The target is a DUF2188 domain-containing protein from an unclassified Rhodanobacter, possibly a single domain of it: MSVVFTIKEESNGLWGVYRDCELLIKQLTAAAAIKDGRELARLIHGQSGEAVTVALETPYSSILLARYAKPAPMLKLVAA

The starting binder is an antibody Fv, numbered sequentially along each chain: VH: QVQLVESGGGLVKPGGSLRLSCVSSGFIVNGYDMSWVRQAPGGGLEWVANIKANRNKKYYVDSVKGRFTSSRDNTKNSLFLQLNSLRAEDTGIYYCTRKILSISNWGQGTLVTVSS VL: DVVLTQSPLSLPVILGQPASISCRSSQSLVDDEGDTRLNWFQQRPGQSPRRLIYKISRRSSGVPERFSGSGSGTDFTLEISRVEAEDVGIYYCMQDLEYPYTFGQGTKVEIK

Here is the predicted structure of the unmutated complex.
């Protein structure tokens, strides 16, 4: 089962980090939200081996920031 | 809504045992690192135990190693802390916590009193 | 073990005035990613602790802007820019870089 972290602007200039549908952290700068979201993704992938993705959501698009592949021991970062 | 509800505290004599429970709702407990933190009567906080997401890898403060055991029951979305060979210095309020980068969500706590 | 030393341990404050709490670590709290693993918690009377700040300066959700954290290396500060009555309670710093995770002794904030 894959896990999806979503980084999404909640209000003007303030960003949140979701794990699937749960808002975990909010009121971050975009840079902090991206860094914290990637850290959570790395931790979950390292602990479980599950596939994990991190996406930046805008009202118009979804940008893939990172993907941790399930079968490989080596982590790869992918920008969409 | 995330909730953590501890239970199982009580009065026990030195050398006795208790089993603390933490029933979680609003998230799947197996997916997160969870901790037990206790608070002494004087107010001090002490991290007691961690159980890592998914793999049940566990860490303990030295003062409780060999006496306390943390576990997870995913069918009940619950954490447990088995307290054995209790000592007076184990007296305190025991909190169940969820880690999101650091300890974040806390339950209301359950009181453990160890007294002759 | 990492020892965190808070000062002062008791802090009488005047409403509307700034307040400052120090925390000193026995060793660096910087992780492999360059983040500093120093957190602050508030415990109001009769309540469970709540997280105010993580990674030195990042406020948790719902924490008022009057709370700010700063520091580097081994010396850290929590500041309240204008103390309000609801800020009464005990404040703890905490490190989660290395096991066992450890807390400072706590600072009790009271209105004069």
């Amino acid at each position: 089962m894959s896990v999806v972290f979503t980084i999404k602007e909640e209000s003007n200039g303030l960003w949140g980090v979701y794990r699937d549908c749960e808002l975990l952290i909010k009121q971050l700068t975009a840079a902090a939200a991206i860094k914290d979201g990637r850290e959570l993704a790395r931790l979950i992938h390292g602990q479980s081996g599950e596939a994990v993705t991190v996406a930046l959501e805008t009202p118009y698009s979804s940008i893939l920031l990172a993907r941790y592949a399930k079968p490989a021991p080596m982590l790869k970062l992918v920008a969409a | 809504q995330v909730q953590l509800v501890e239970s199982g505290g009580g009065l026990v004599k030195p050398g006795g045992s208790l089993r603390l429970s933490c029933v979680s709702s609003g998230f799947i407990v197996n997916g997160y690192d969870m901790s037990w933190v206790r608070q002494a009567p004087g107010g001090g906080l002490e991290w007691v135990a961690n159980i890592k997401a998914n793999r049940n890898k566990k860490y303990y403060v030295d003062s409780v190693k060999g006496r306390f055991t943390s576990s997870r029951d995913n069918t009940k979305n619950s954490l447990f802390l088995q307290l054995n060979s209790l000592r007076a210095e184990d007296t305190g309020i025991y909190y169940c916590t969820r880690k999101i980068l650091s300890i974040s969500n806390w339950g209301q706590g359950t009181l453990v009193t160890v007294s002759s | 073990d990492v020892v965190l030393t808070q000062s002062p341990l008791s802090l009488p404050v005047i409403l509307g005035q700034p307040a400052s709490i120090s925390c000193r670590s026995s060793q660096s709290l910087v992780d492999d990613e360059g983040d500093t693993r120093l957190n602050w918690f508030q415990q109001r009377p009769g309540q469970s602790p709540r997280r105010l700040i993580y990674k030195i300066s990042r406020r948790s959700s719902g924490v008022p802007e009057r709370f700010s954290g700063s520091g580097s290396g081994t010396d850290f500060t929590l500041e309240i820019s204008r103390v309000e009555a609801e800020d009464v309670g005990i404040y703890y710093c905490m490190q989660d870089l290395e096991y066992p995770y450890t807390f400072g002794q706590g600072t009790k904030v009271e209105i004069k």

The target's site includes a helical face bearing acidic D36 and E39, basic K35 and R42, hydrophobic L40 and polar Q47. Neighbouring strands contribute R19, E22, L24 and I25. All structures and binding outcomes here are computed, not measured. Each variant is built on and compared with the baseline, the best design so far.

Light-chain K55->W replaces a CDR-L2 lysine that salt-bridges target D36 and E39. Binding is predicted to be impaired, and no reliable pose emerges. A bulky, uncharged ring probably suits this acidic patch poorly.

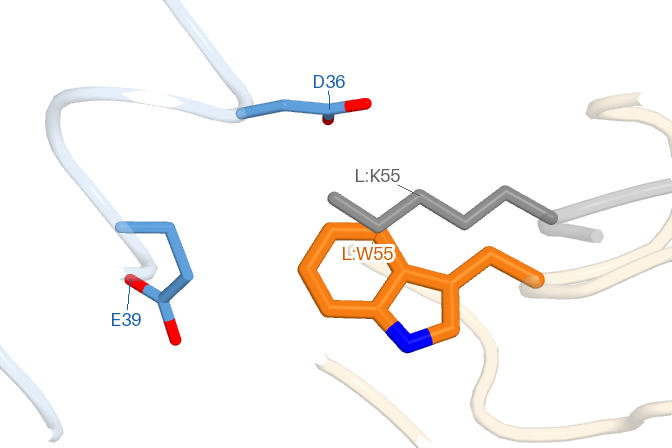
Light-chain K55->W near target D36 and E39, with the old side chain gray, the new one orange and target residues blue. In every panel, a dashed line is a polar contact in that particular model; some don't hold up in repeat predictions, and the text doesn't count them.

Heavy-chain D33->N changes a CDR-H1 residue that hydrogen-bonds to target Q47. The modelled hold on the target stays about the same, so the baseline stands. Asparagine keeps the bond, suggesting that this contact needs no charge.

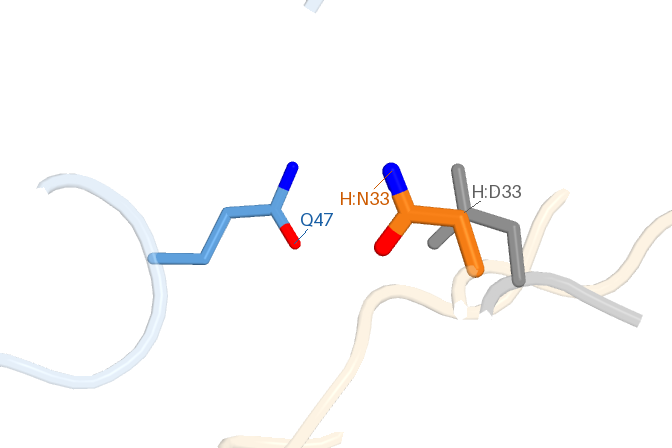
Heavy-chain D33->N beside target Q47.

Heavy-chain L101->I alters a CDR-H3 residue lying against target I25, D36, E39 and L40. Binding is likely to be better, and this becomes the baseline. Isoleucine keeps the helix contacts but loses I25. Its branching near the backbone may fit better, though the contacts alone do not explain the gain.

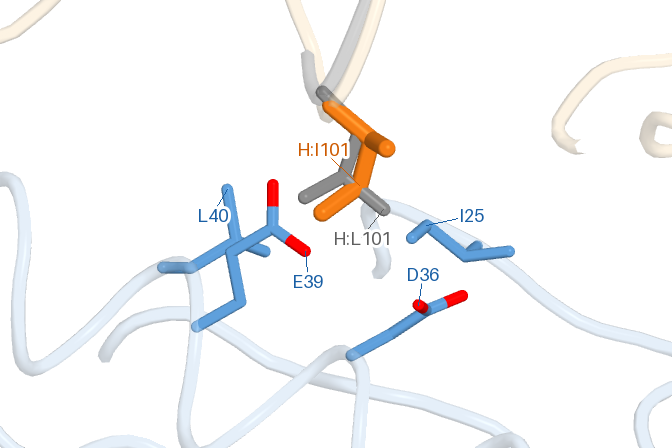
Heavy-chain L101->I among target I25, D36, E39 and L40.

Light-chain Y54->R replaces a framework tyrosine that rests against target I25 and D36 and hydrogen-bonds to D36. The edit is expected to weaken binding. Arginine salt-bridges D36, but the I25 contact goes, as do the light-chain K55 bridge to D36 and the heavy-chain Y32 hydrogen bond to target E22. These losses may outweigh the gains, which include a light-chain E33 bridge to target R42.

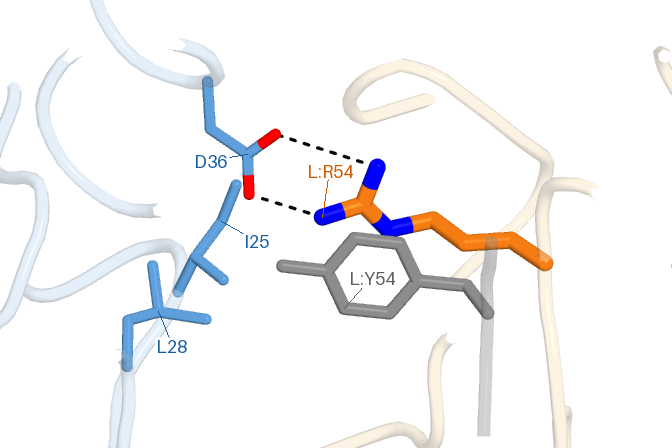
Light-chain Y54->R with target I25, L28 and D36.

Heavy-chain K52->H and R55->H come with light-chain S61->G. The CDR-H2 residues both touch target Q47, with R55 also hydrogen-bonding to the G46 and Q47 backbone, while S61 bonds to the target K26 backbone. The short version: likely better binding, and all three edits enter the baseline. Both histidines lie against Q47, H52 adds a hydrogen bond to it, and G61 only grazes the target. Compact rings may suit this neutral patch, but no edit can be credited alone.

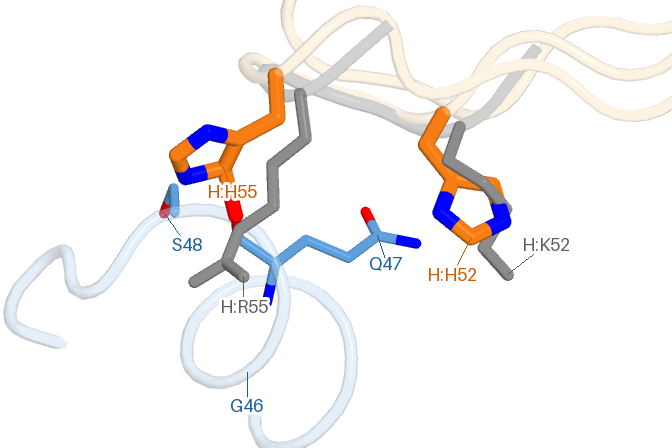
Heavy-chain R55->H and K52->H near target G46, Q47 and S48.

Heavy-chain R98->G and I100->F change CDR-H3, where R98 salt-bridges target E22 and I100 sits against target L24 and I25. Binding would probably be severely compromised. The model finds no convincing pose, and the lost charge, the larger ring or both could be responsible.

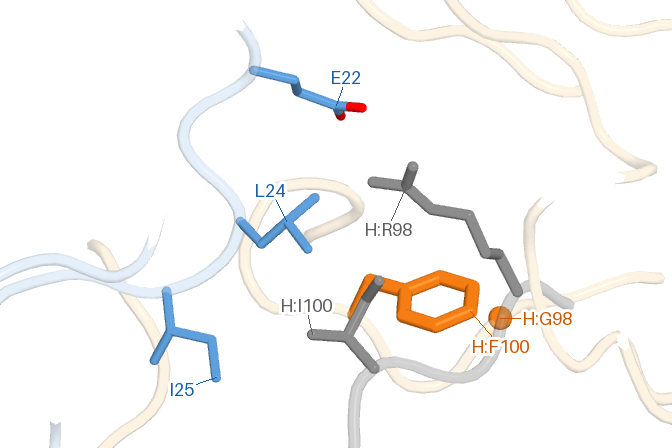
Heavy-chain I100->F and R98->G laid onto the baseline's pose, with target E22, L24 and I25.

Heavy-chain D33->E is paired with light-chain Y54->R, changing residues that hydrogen-bond to target Q47 and D36, respectively. Predicted binding is improved, and both edits join the baseline. E33 keeps the Q47 bond and R54 salt-bridges D36. Heavy-chain N54 gains a hydrogen bond to target E50, while heavy-chain I100 reaches target L40 and I101 regains I25. Since Y54->R alone fared worse on an earlier baseline, its value may depend on the longer glutamate or the intervening edits.

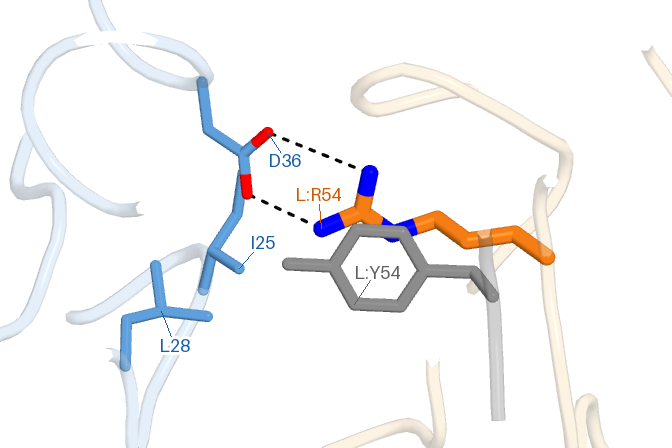
Light-chain Y54->R beside target I25, L28 and D36.

Light-chain R54->F and K55->Y replace the salt-bridge partners of target D36 and E39. With these present, the predicted hold loosens greatly, leaving no dependable pose. Removing neighbouring positive charges together probably leaves the acidic helix poorly matched.

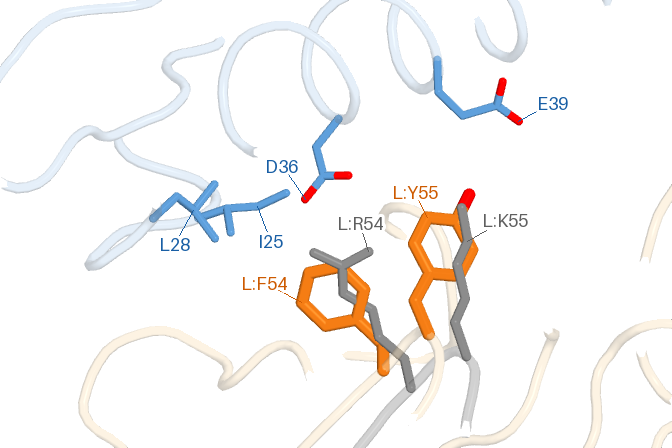
Light-chain R54->F and K55->Y with target I25, L28, D36 and E39.

Heavy-chain F27->L, Y32->G and N54->S come together. F27 grazes target E22, Y32 lies against target R19 and L24, and N54 touches target S48 and hydrogen-bonds to E50. Binding is likely to be far poorer, and the pose is uncertain. Losing the tyrosine's broad surface is a plausible cause, but it is not isolated.

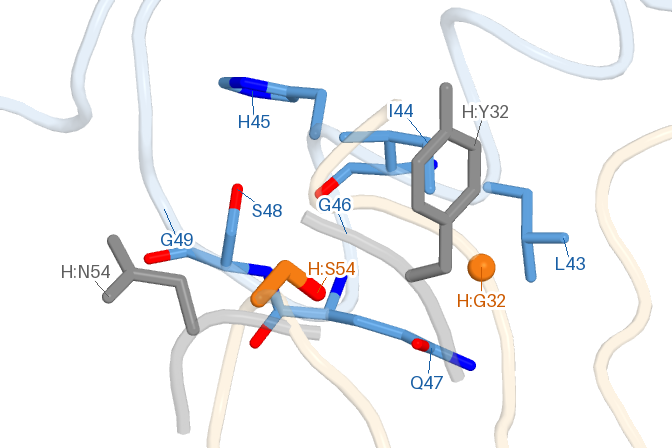
Heavy-chain Y32->G and N54->S laid onto the baseline's pose, with target L43 through G49.

Heavy-chain A53->S accompanies light-chain R58->K. A53 hydrogen-bonds to target Q47 through its backbone, and R58 salt-bridges target D36. The pair is expected to weaken binding sharply, with no trustworthy pose. Lysine keeps the charge, so arginine's reach and flat bonding group may matter, though the serine could contribute.

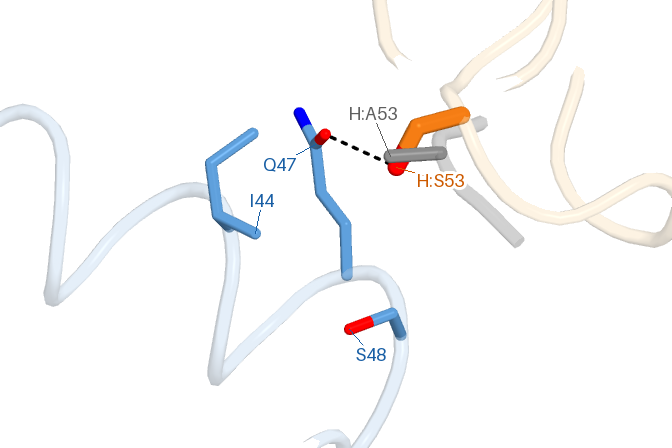
Heavy-chain A53->S near target I44, Q47 and S48.

Heavy-chain A53->S next appears with heavy-chain K99->S and I100->L. A53 bonds to target Q47, K99 brushes target L43, and I100 contacts target L24, I25 and L40. The short version: likely worse binding. S53 keeps the backbone bond and S99 makes no stable contact. L100 retains only L24, and neighbouring I101 loses I25, so thinner hydrophobic packing is a likely contributor.

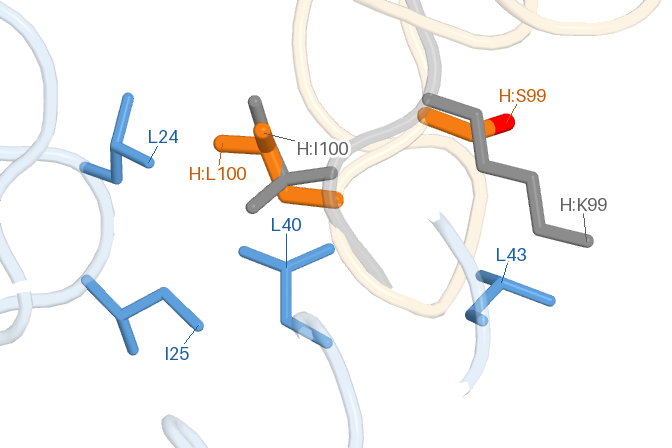
Heavy-chain I100->L and K99->S with target L24, I25, L40 and L43.

Heavy-chain G31->L adds a side chain where the CDR-H1 backbone hydrogen-bonds to target R19. Binding would probably be compromised. The bond survives and leucine adds contact with R19, so the contacts do not explain the decline. The loop may need glycine's backbone freedom.

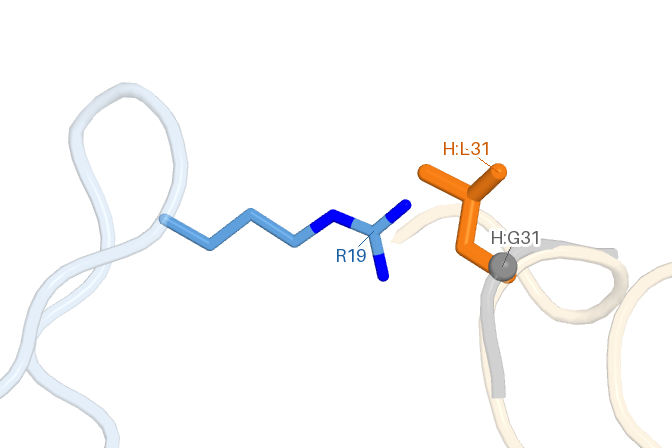
Heavy-chain G31->L beside target R19.

Heavy-chain G31->F comes with light-chain R54->K and R58->E. G31 bonds to target R19, and both arginines salt-bridge target D36. Modelled binding is greatly impaired. F31 keeps its backbone bond and leans on R19, and K54 keeps its bridge. However, E58 puts negative charge beside D36, and heavy-chain I101 loses target I25 and D36. Repulsion probably contributes, although bulk at heavy-chain 31 may also cost.

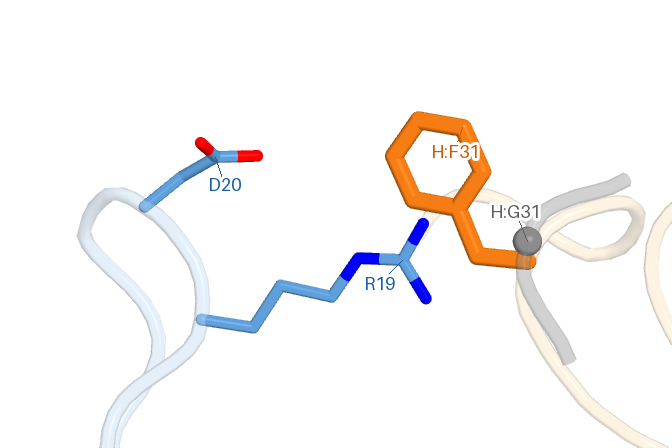
Heavy-chain G31->F near target R19 and D20.

Heavy-chain N54->L and I100->S are combined with light-chain G61->S. N54 contacts target S48 and E50, I100 covers target L24, I25 and L40, and G61 skims target K26 and Q27. The computed hold loosens greatly, and no credible pose remains. The heavy-chain edits plausibly mismatch both sites, placing a hydrophobic group at a polar edge and a small polar one on a hydrophobic patch.

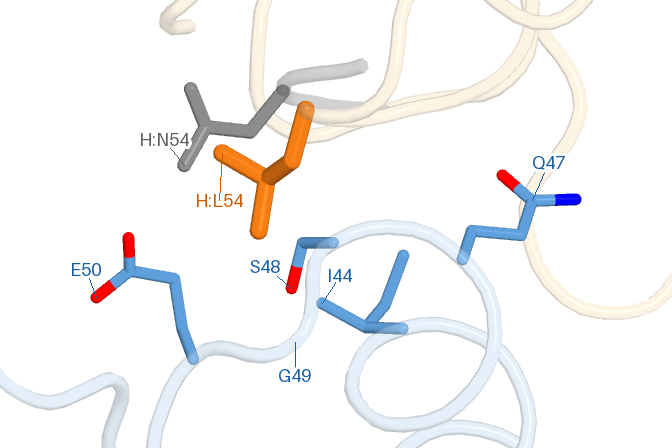
Heavy-chain N54->L laid onto the baseline's pose, with target I44 and Q47 through E50.

Heavy-chain R98->N replaces the arginine that salt-bridges target E22. Binding is likely to be far poorer, with no reliable pose. This lone edit suggests that the long, positive side chain is an anchor, and that its loss could account for the earlier result with R98->G.

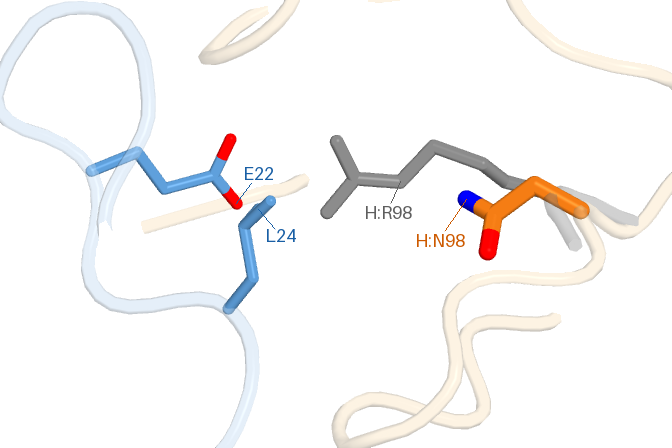
Heavy-chain R98->N laid onto the baseline's pose, with target E22 and L24.

Heavy-chain H52->N replaces a ring that now simply rests against target Q47. The edit is expected to weaken binding. Asparagine keeps the contact and adds a hydrogen bond, while heavy-chain N54 gains one to the target S48 backbone. These contacts leave the decline unexplained, though the ring's shape may matter.

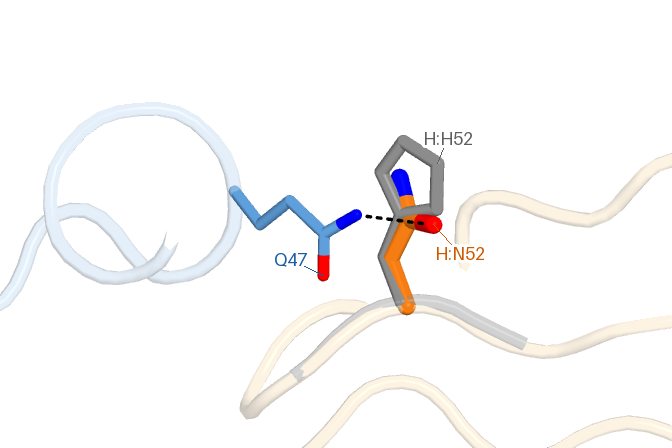
Heavy-chain H52->N beside target Q47.

Heavy-chain G26->R and H55->Q come with light-chain K55->Y. G26 and H55 only brush target E22 and Q47, respectively, while K55 salt-bridges target E39. The short version: likely no change, so the baseline stands. R26 remains peripheral and Q55 touches target S48. Y55 lies against E39 and hydrogen-bonds to it, though light-chain R37 loses its bridge there. The tyrosine's hydroxyl may partly stand in for the charge while light-chain R54 still pairs with target D36.

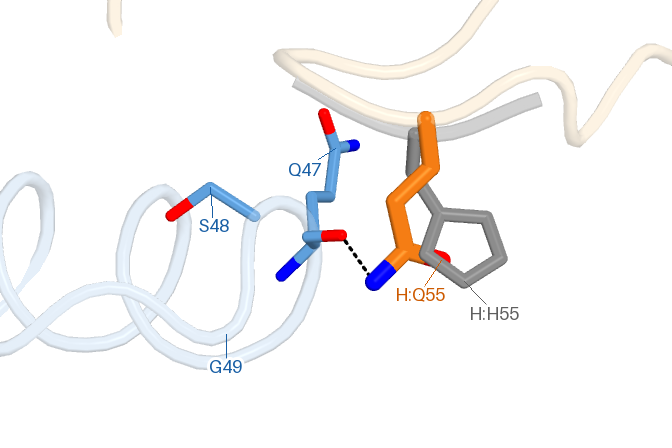
Heavy-chain H55->Q near target Q47, S48 and G49.

The best design overall carries heavy-chain D33->E, K52->H, R55->H and L101->I, with light-chain Y54->R and S61->G. It has a confidently modelled interface and is predicted to bind far better than the start.

Its sequence is: VH: QVQLVESGGGLVKPGGSLRLSCVSSGFIVNGYEMSWVRQAPGGGLEWVANIHANHNKKYYVDSVKGRFTSSRDNTKNSLFLQLNSLRAEDTGIYYCTRKIISISNWGQGTLVTVSS VL: DVVLTQSPLSLPVILGQPASISCRSSQSLVDDEGDTRLNWFQQRPGQSPRRLIRKISRRSGGVPERFSGSGSGTDFTLEISRVEAEDVGIYYCMQDLEYPYTFGQGTKVEIK

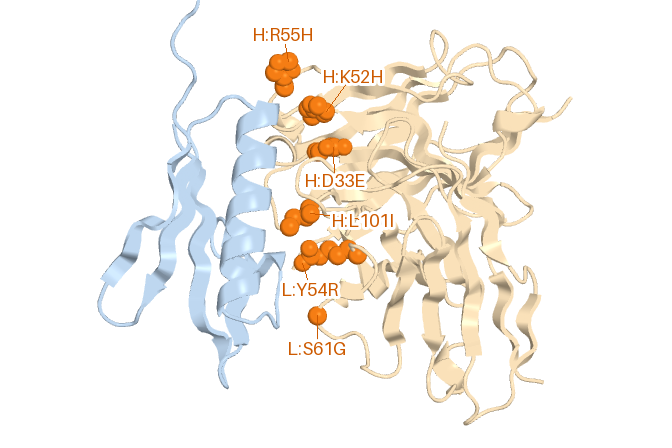
The final complex, with the target pale blue, the binder pale orange and side chains that differ from the start as orange spheres.

Against this target, the predictions favor positive charge facing the acidic residues: heavy-chain R98 for target E22, light-chain R54 and R58 for D36, and light-chain R37 and K55 for E39. Light-chain R54 is favored only alongside the other retained edits, and light-chain 55 accepts tyrosine in one combination. Between these charged sites, isoleucines at heavy-chain 100 and 101 suit the hydrophobic patch of target L24, I25 and L40.

Around target Q47, S48 and E50, the predictions favor polar side chains, namely heavy-chain E33, H52 and N54. Near target R19, they favor keeping heavy-chain G31 and Y32. They argue against removing heavy-chain R98, adding bulk at heavy-chain 31, placing tryptophan at light-chain 55, stripping light-chain 54 and 55 of charge together, or putting an acid beside target D36.